# Designing a minibinder against a DeoR/GlpR family regulator

The target is a DeoR/GlpR family DNA-binding transcription regulator from Clostridium beijerinckii, possibly a single domain of it. The site spans a helix near the start of the chain and several adjoining strands and loops. None of the binders here has been made or assayed, so all structures and outcomes are predictions.

Target sequence: MGKYAAKYVSTNQACFFDVSTTIEALCQCVEDDISIYTHSLDNMEILAEKNCDVHLLGGKLQRKNRFLYGSGTINQIEDIHFDIAFLGAAAISEDGIYVVDFEDSYIKRKVAERSTFVCVIADGEKFFNSSTFKAISFDRIDLLITTKEPPENIEKRMKDSGTVIEIV

Starting binder, 81 residues: HELTEEEKVDIRAKRSILTILMRKVNRIRREEIVDYDELVHINKFLRATKVKNPALIAYRQEIFDLIRELFARHGRQRRAQ

Computed backbone of the complex, before any changes:
Amino acid sequence: MGKYAAKYVSTNQACFFDVSTTIEALCQCVEDDISIYTHSLDNMEILAEKNCDVHLLGGKLQRKNRFLYGSGTINQIEDIHFDIAFLGAAAISEDGIYVVDFEDSYIKRKVAERSTFVCVIADGEKFFNSSTFKAISFDRIDLLITTKEPPENIEKRMKDSGTVIEIV
Amino acid sequence: HELTEEEKVDIRAKRSILTILMRKVNRIRREEIVDYDELVHINKFLRATKVKNPALIAYRQEIFDLIRELFARHGRQRRAQ
């Protein structure tokens, strides 16, 4: 999924890279001359070894998932426009993507509002998970990159909302 | 002339981008009032996207033509108040 998603990134674009193990794989594949914004310490650790233009969105540390959050992080996001955002998910249900942590859901929602193109990268097991906080409805998601055909009910809801699904 | 696997992946990725952006432009086109900021950002994204396949270049040009028409409509709406 990460190598495939890298084909959507062009030079001179501002990209947001979300906290997700799936998006860490994307971080491994990025080329030079890309501006990348992230609030993830794990993404930053990977990207710091690359020759891209990396911006860490600062804030309070969420230790469990190693991302930065809070009003300072949100204020930075609200002052940036992203050409493309790559977002993860803990679960995909009939009405959108879900996550475990409230602050994670809030950051995802704010990033989506600031992005021209929203791409969710999630493996097929996420269709069979459940999680607590709704982050984004399908009408805010342009592209899903996944590893399995969605369940028929979820696929219908995604297509009705205009979400394109790509299976890799 | 045969396409490499890398070229096939690039074409598929660029087709998806253009299809999605055409949908967004058509949604804006159906609205009574043009969302200028959204249109500016879509235009910027399209200009930054590298497209090599001739059919996709032509499709991108169709989207640019629609965007130009919508910018003109926005200008008329602003002047007509």
């Amino acid at each position: 999924m990460g190598k495939y998603a890298a084909k959507y990134v062009s030079t001179n674009q501002a990209c947001f890279f979300d906290v997700s193990t799936t998006i860490e794989a994307l971080c491994q594949c990025v080329e030079d001359d890309i501006s990348i914004y992230t609030h993830s310490l794990d993404n930053m650790e990977i990207l710091a070894e690359k020759n891209c233009d990396v911006h860490l969105l600062g804030g309070k540390l969420q230790r469990k998932n190693r991302f930065l959050y809070g009003s300072g992080t949100i204020n930075q996001i609200e002052d940036i426009h992203f050409d493309i955002a790559f977002l993860g998910a803990a679960a995909i249900s009939e009405d959108g993507i879900y996550v475990v942590d409230f602050e994670d859901s809030y950051i995802k929602r704010k990033v989506a509002e600031r992005s021209t193109f929203v791409c969710v990268i999630a493996d097929g097991e996420k269709f069979f998970n459940s999680s607590t906080f709704k982050a984004i409805s399908f009408d805010r998601i342009d592209l899903l990159i996944t590893t399995k055909e969605p369940p028929e009910n979820i696929e219908k809801r995604m297509k009705d909302s205009g979400t394109v699904i790509e299976i890799v | 002339h045969e396409l490499t696997e890398e070229e096939k992946v690039d074409i598929r990725a660029k087709r998806s981008i253009l299809t999605i952006l055409m949908r967004k432009v058509n949604r804006i086109r159906r609205e009574e009032i043009v969302d200028y900021d959204e249109l500016v950002h879509i235009n910027k994204f399209l200009r930054a996207t590298k497209v090599k396949n001739p059919a996709l270049i032509a499709y991108r040009q169709e989207i640019f033509d629609l965007i130009r028409e919508l910018f003109a409509r926005h200008g008329r709406q602003r002047r007509a108040q």

The binder's helix 1 runs from the target's Y4, K7 and Y8 toward F117, D142 and V164. Its helix 2 meets the target's H81, D83, T116 and F117. Each trial is built on, and compared with, the best design so far.

## Helix 1 and the target's tyrosines

The first trial swaps I to W at position 17 and is computed to be unfavorable. Both side chains lie against the target's Y8 and F117, so the bulky indole finds no new partner and may simply fit less well.

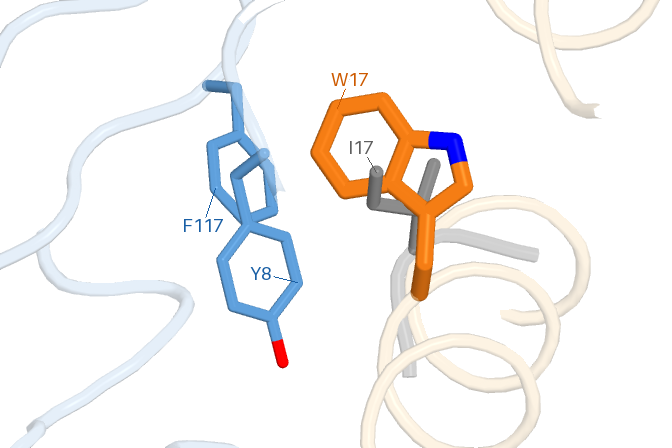
The swap of I to W at position 17 beside the target's Y8 and F117, with the old side chain gray, the new one orange and target residues blue. Dashes in these pictures mark polar contacts in a single prediction; the discussion ignores those that don't recur across predictions.

With V to Q at position 9, the binder is predicted to bind much more weakly. Valine rests against the target's Y4 and K7, whereas glutamine cannot be placed with confidence. A longer, polar side chain probably suits the ring and lysine stem poorly.

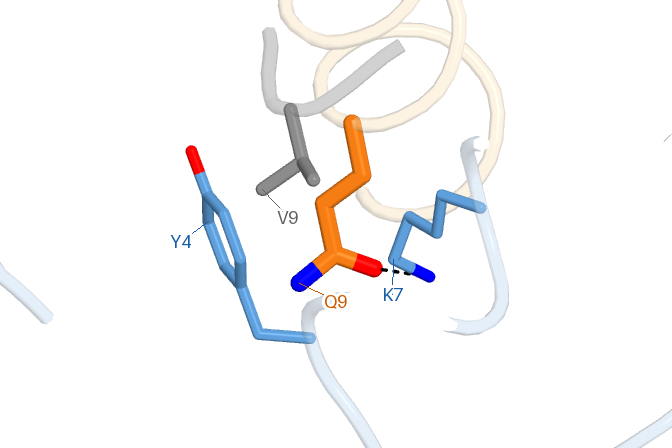
V to Q at position 9, with the target's Y4 and K7.

## Around the T116 loop and nearby strands

Swapping I to V at position 42, in helix 2, is favored by the calculation and is carried forward. Either residue only grazes the target's T116. Elsewhere, the binder's R12 gains a salt bridge to E166 and its H41 settles against T116, so the benefit may be indirect.

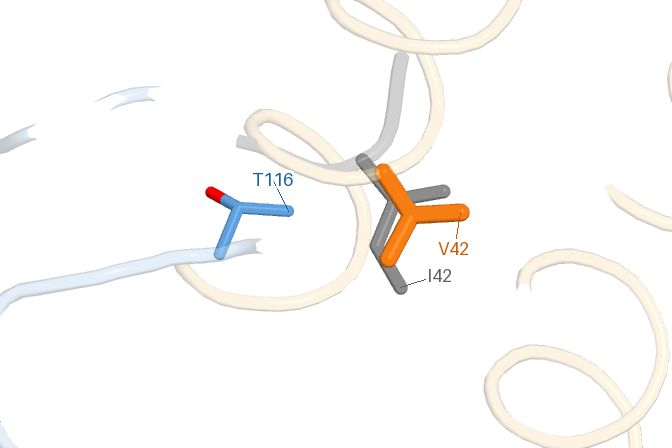
I to V at position 42, with the target's T116.

S to V at position 16, in helix 1, outperforms in silico and is also kept. Serine touches the target's Y8 and hydrogen-bonds to E166. Valine gives up that bond but contacts Y8, L143, V164 and E166. Covering this largely nonpolar patch apparently also outweighs the packing lost between the binder's I17 and F117, and between its R23 and G162.

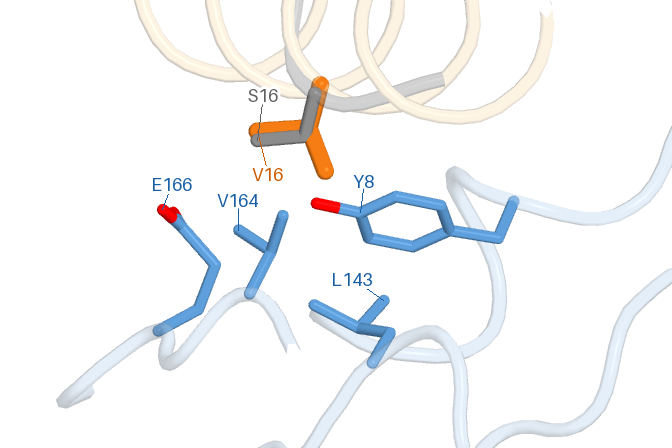
S to V at position 16, with the target's Y8, L143, V164 and E166.

A to L at position 80 leaves the prediction essentially unchanged and is not kept. Neither residue, out in helix 3, maintains contact with the target, although the binder's R23 regains its packing against G162.

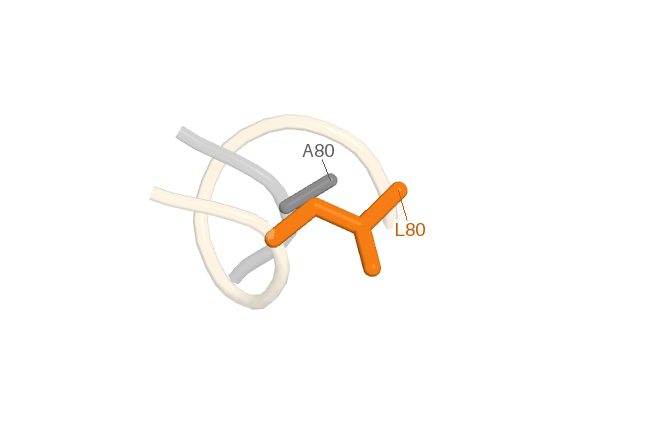
A to L at position 80, with no target residue near enough to draw.

The calculation strongly disfavors F to Q at position 45, in helix 2. Phenylalanine lies against the target's D83, T116 and F117. Glutamine still touches the last two and hydrogen-bonds to D142 and the T116 backbone, but the binder shifts. Its E6 and R12 lose their salt bridges, and its V9 leaves Y4. The ring may help seat the whole binder.

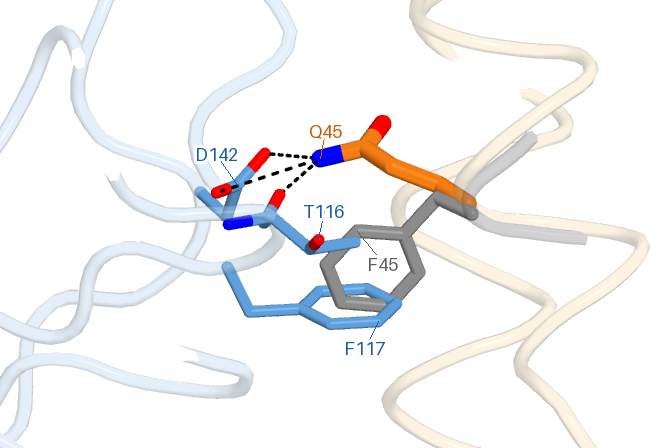
F to Q at position 45, with the old binder laid onto the new pose and the target's T116, F117 and D142.

## The K7 and H81 sides of the site

Together, E to D at position 6 and H to R at position 41 are computed to be favorable, and both are carried forward. Aspartate preserves the salt bridge to the target's K7. Arginine keeps histidine's contact with H81 and adds a hydrogen bond there, though it leaves T116 and approaches the like-charged R114. The binder's A13 gains Y4, while its V16 loses V164 and its F45 loses T116. Neither swap can be credited alone.

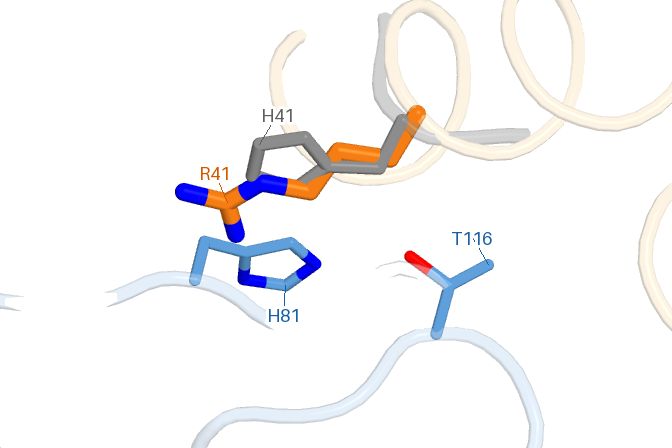
H to R at position 41, with the target's H81 and T116.

V to A at position 9 underperforms in silico. Alanine scarcely reaches the target's Y4 and K7, against which valine sits. Taken with the glutamine trial, this suggests a need for a nonpolar side chain large enough to bridge the gap.

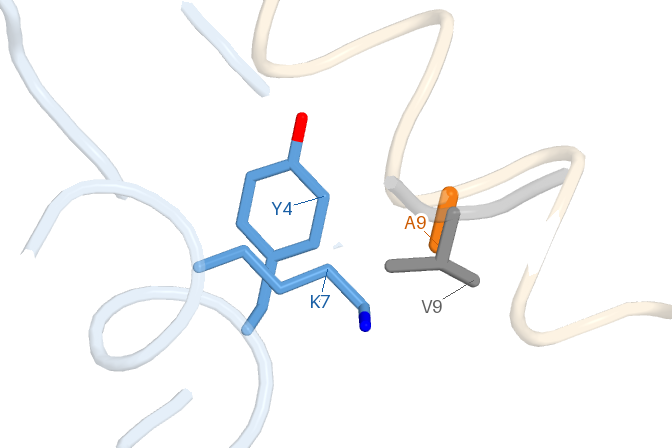
V to A at position 9, with the target's Y4 and K7.

A to V at position 13 is computed to be about neutral, so alanine stays. Both contact the target's Y4, K7 and Y8. The binder's R12 gains a hydrogen bond to Y4, perhaps offset by the loss of its D6 salt bridge and of the contact between its A48 and Q13.

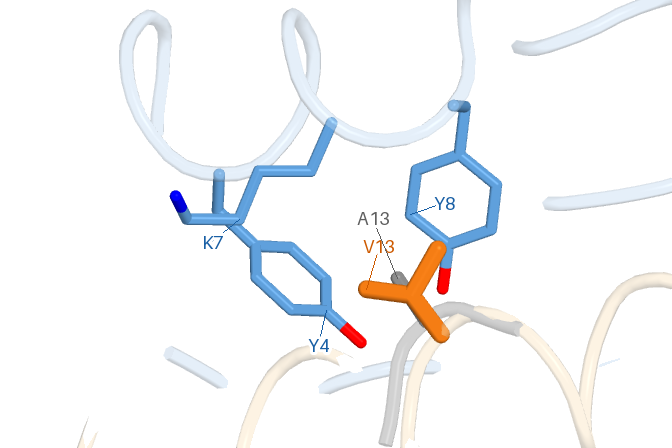
A to V at position 13, with the target's Y4, K7 and Y8.

A trial pairing R to H at position 41 with F to Y at position 45 is predicted to bind more weakly. Histidine keeps the hydrogen bond to the target's H81 and touches T116. Tyrosine hydrogen-bonds to the Y8 backbone and adds Q13 and T116, but loses I84. The binder's R12 and A13 both leave Y4, and R12 loses its bond to the I167 backbone. These losses may outweigh the gains, though either swap could be responsible.

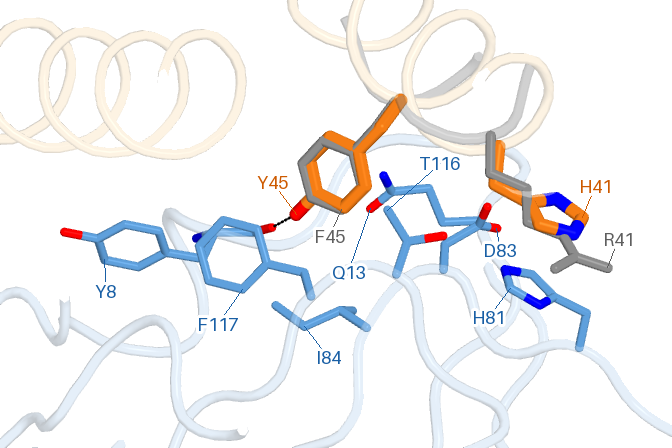
F to Y at position 45 and R to H at position 41, with the target's Y8, Q13, H81, D83, I84, T116 and F117.

## Along helix 1 and across to F117

I to Q at position 17 is computed to be highly unfavorable. Isoleucine leans on the target's Y8, but glutamine only brushes S10, and the binder adopts a different pose. Nonpolar contact here probably helps hold helix 1 in place.

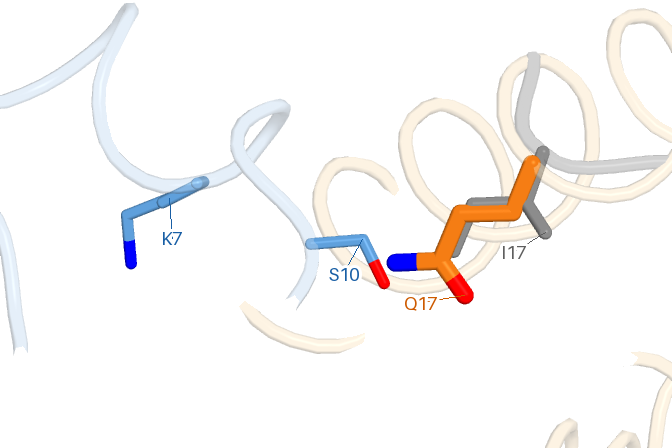
I to Q at position 17, with the old binder laid onto the new pose and the target's K7 and S10.

Combining R to F at position 12 with A to W at position 13 underperforms by a wide margin in silico. Arginine touches the target's Y4, pairs with E166 and hydrogen-bonds to the I167 backbone, while phenylalanine makes no lasting contact. Tryptophan keeps alanine's partners, but the binder's D6, V9 and V16 lose K7, Y4 and E166, respectively. Lost polar bonds and crowding are both plausible causes.

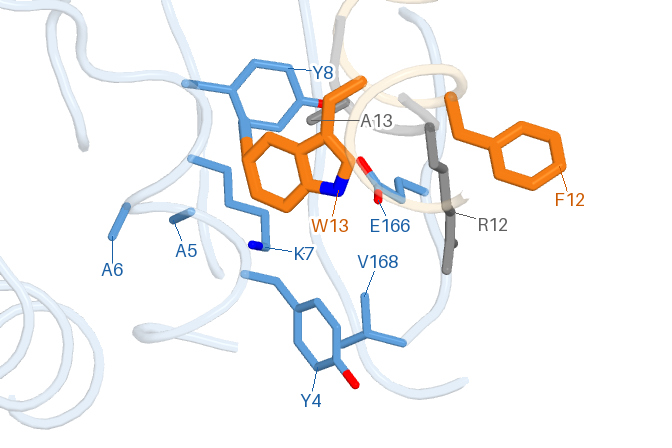
A to W at position 13 and R to F at position 12, with target residues including Y4, K7, Y8 and E166.

The calculation disfavors I to F at position 17. The ring adds the target's F117 to the Y8 contact, yet the binder's R12 leaves Y4 and its A48 leaves Q13. As with tryptophan, an aromatic side chain seems to fit less well than isoleucine.

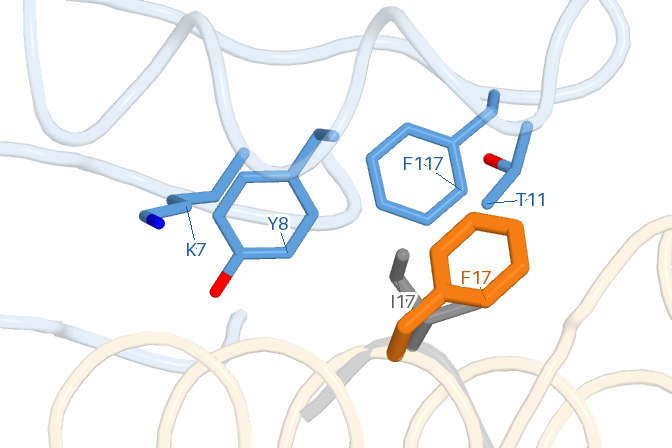
I to F at position 17, with the target's K7, Y8, T11 and F117.

R to H at position 23 makes no appreciable difference in silico, and arginine is retained. Its hydrogen bond to the target's G162 backbone gives way to glancing contact with G162 and V164, suggesting that this bond contributes little.

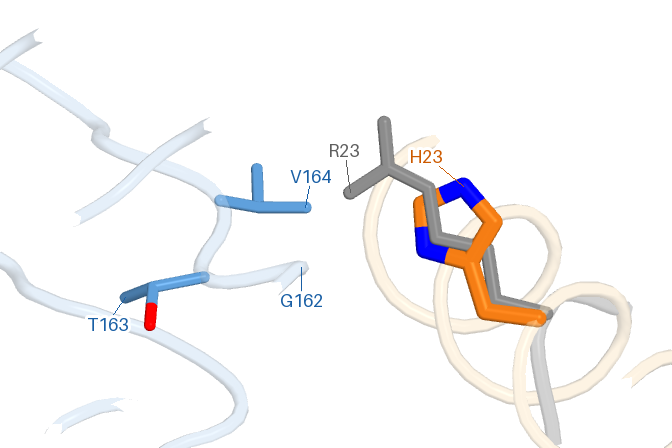
R to H at position 23, with the target's G162, T163 and V164.

With F to L at position 45, predicted binding is weaker. Leucine still meets the target's I84 and F117 but trades D83 for T116, and the binder's R41 loses its hydrogen bond to H81. Nonpolar character alone seems insufficient, and the ring's shape may matter.

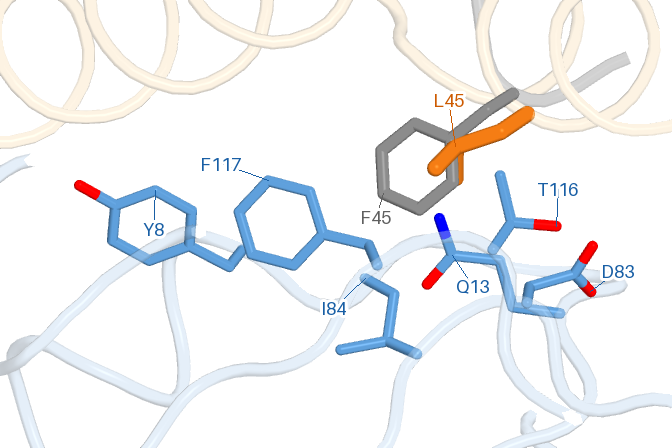
F to L at position 45, with the target's Y8, Q13, D83, I84, T116 and F117.

A to L at position 13 with K to A at position 24 is strongly disfavored by the calculation. Leucine keeps the target's Y4, K7 and Y8, but alanine forfeits lysine's salt bridge to D142 and hydrogen bond to the T116 backbone. Despite some gains elsewhere, the binder's D6 loses K7 and its V9 loses Y4, as happens in the trial with tryptophan at 13. Bulk there may displace the helix, but the two swaps' effects cannot be separated.

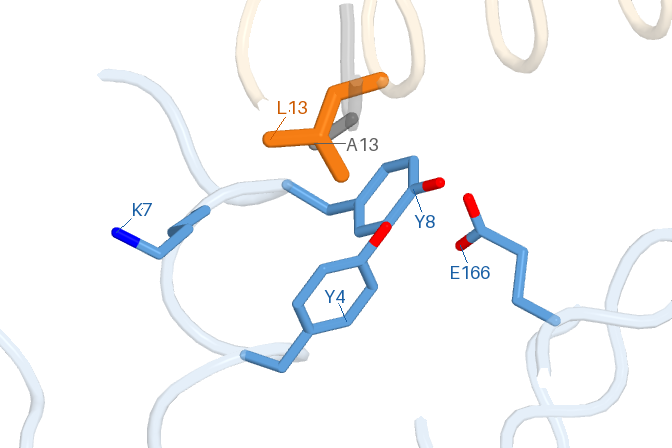
A to L at position 13, with the target's Y4, K7, Y8 and E166.

## The interface as a whole

The best design overall carries E to D at position 6, S to V at 16, H to R at 41 and I to V at 42. It is predicted to bind much more tightly than the starting binder, and its interface is modelled with confidence.

Final sequence: HELTEDEKVDIRAKRVILTILMRKVNRIRREEIVDYDELVRVNKFLRATKVKNPALIAYRQEIFDLIRELFARHGRQRRAQ

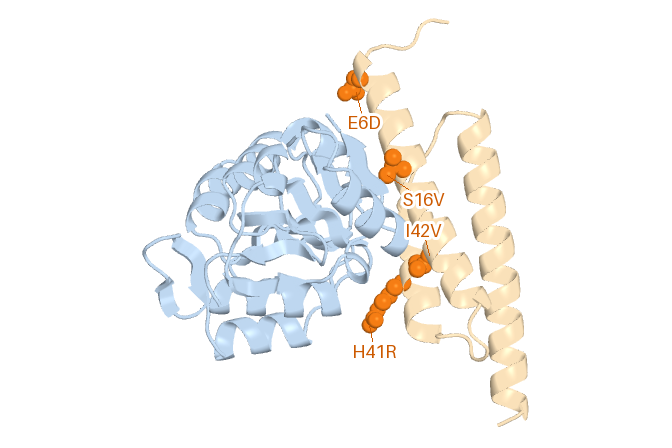
The final complex, with the target pale blue, the binder pale orange and side chains that differ from the start as orange spheres.

The predictions favor compact, branched nonpolar residues along the binder's helix 1: valine at 9 against the target's Y4 and K7, valine at 16 against Y8 and L143, and isoleucine at 17 against Y8. Position 13 accepts alanine or valine. In helix 2, they favor valine at 42 and phenylalanine at 45, against the target's D83, I84 and F117.

Around this core, the binder's D6, R12, K24 and K44 pair with the target's K7, E166, D142 and D83, and its R41 hydrogen-bonds to H81, although none of these is tested alone. The calculations argue against glutamine at 9, 17 or 45, alanine at 9, aromatic rings at 17 and leucine at 45. Less certainly, they also disfavor tyrosine at 45, bulk at 13 and removing the positive charge at 12 or 24.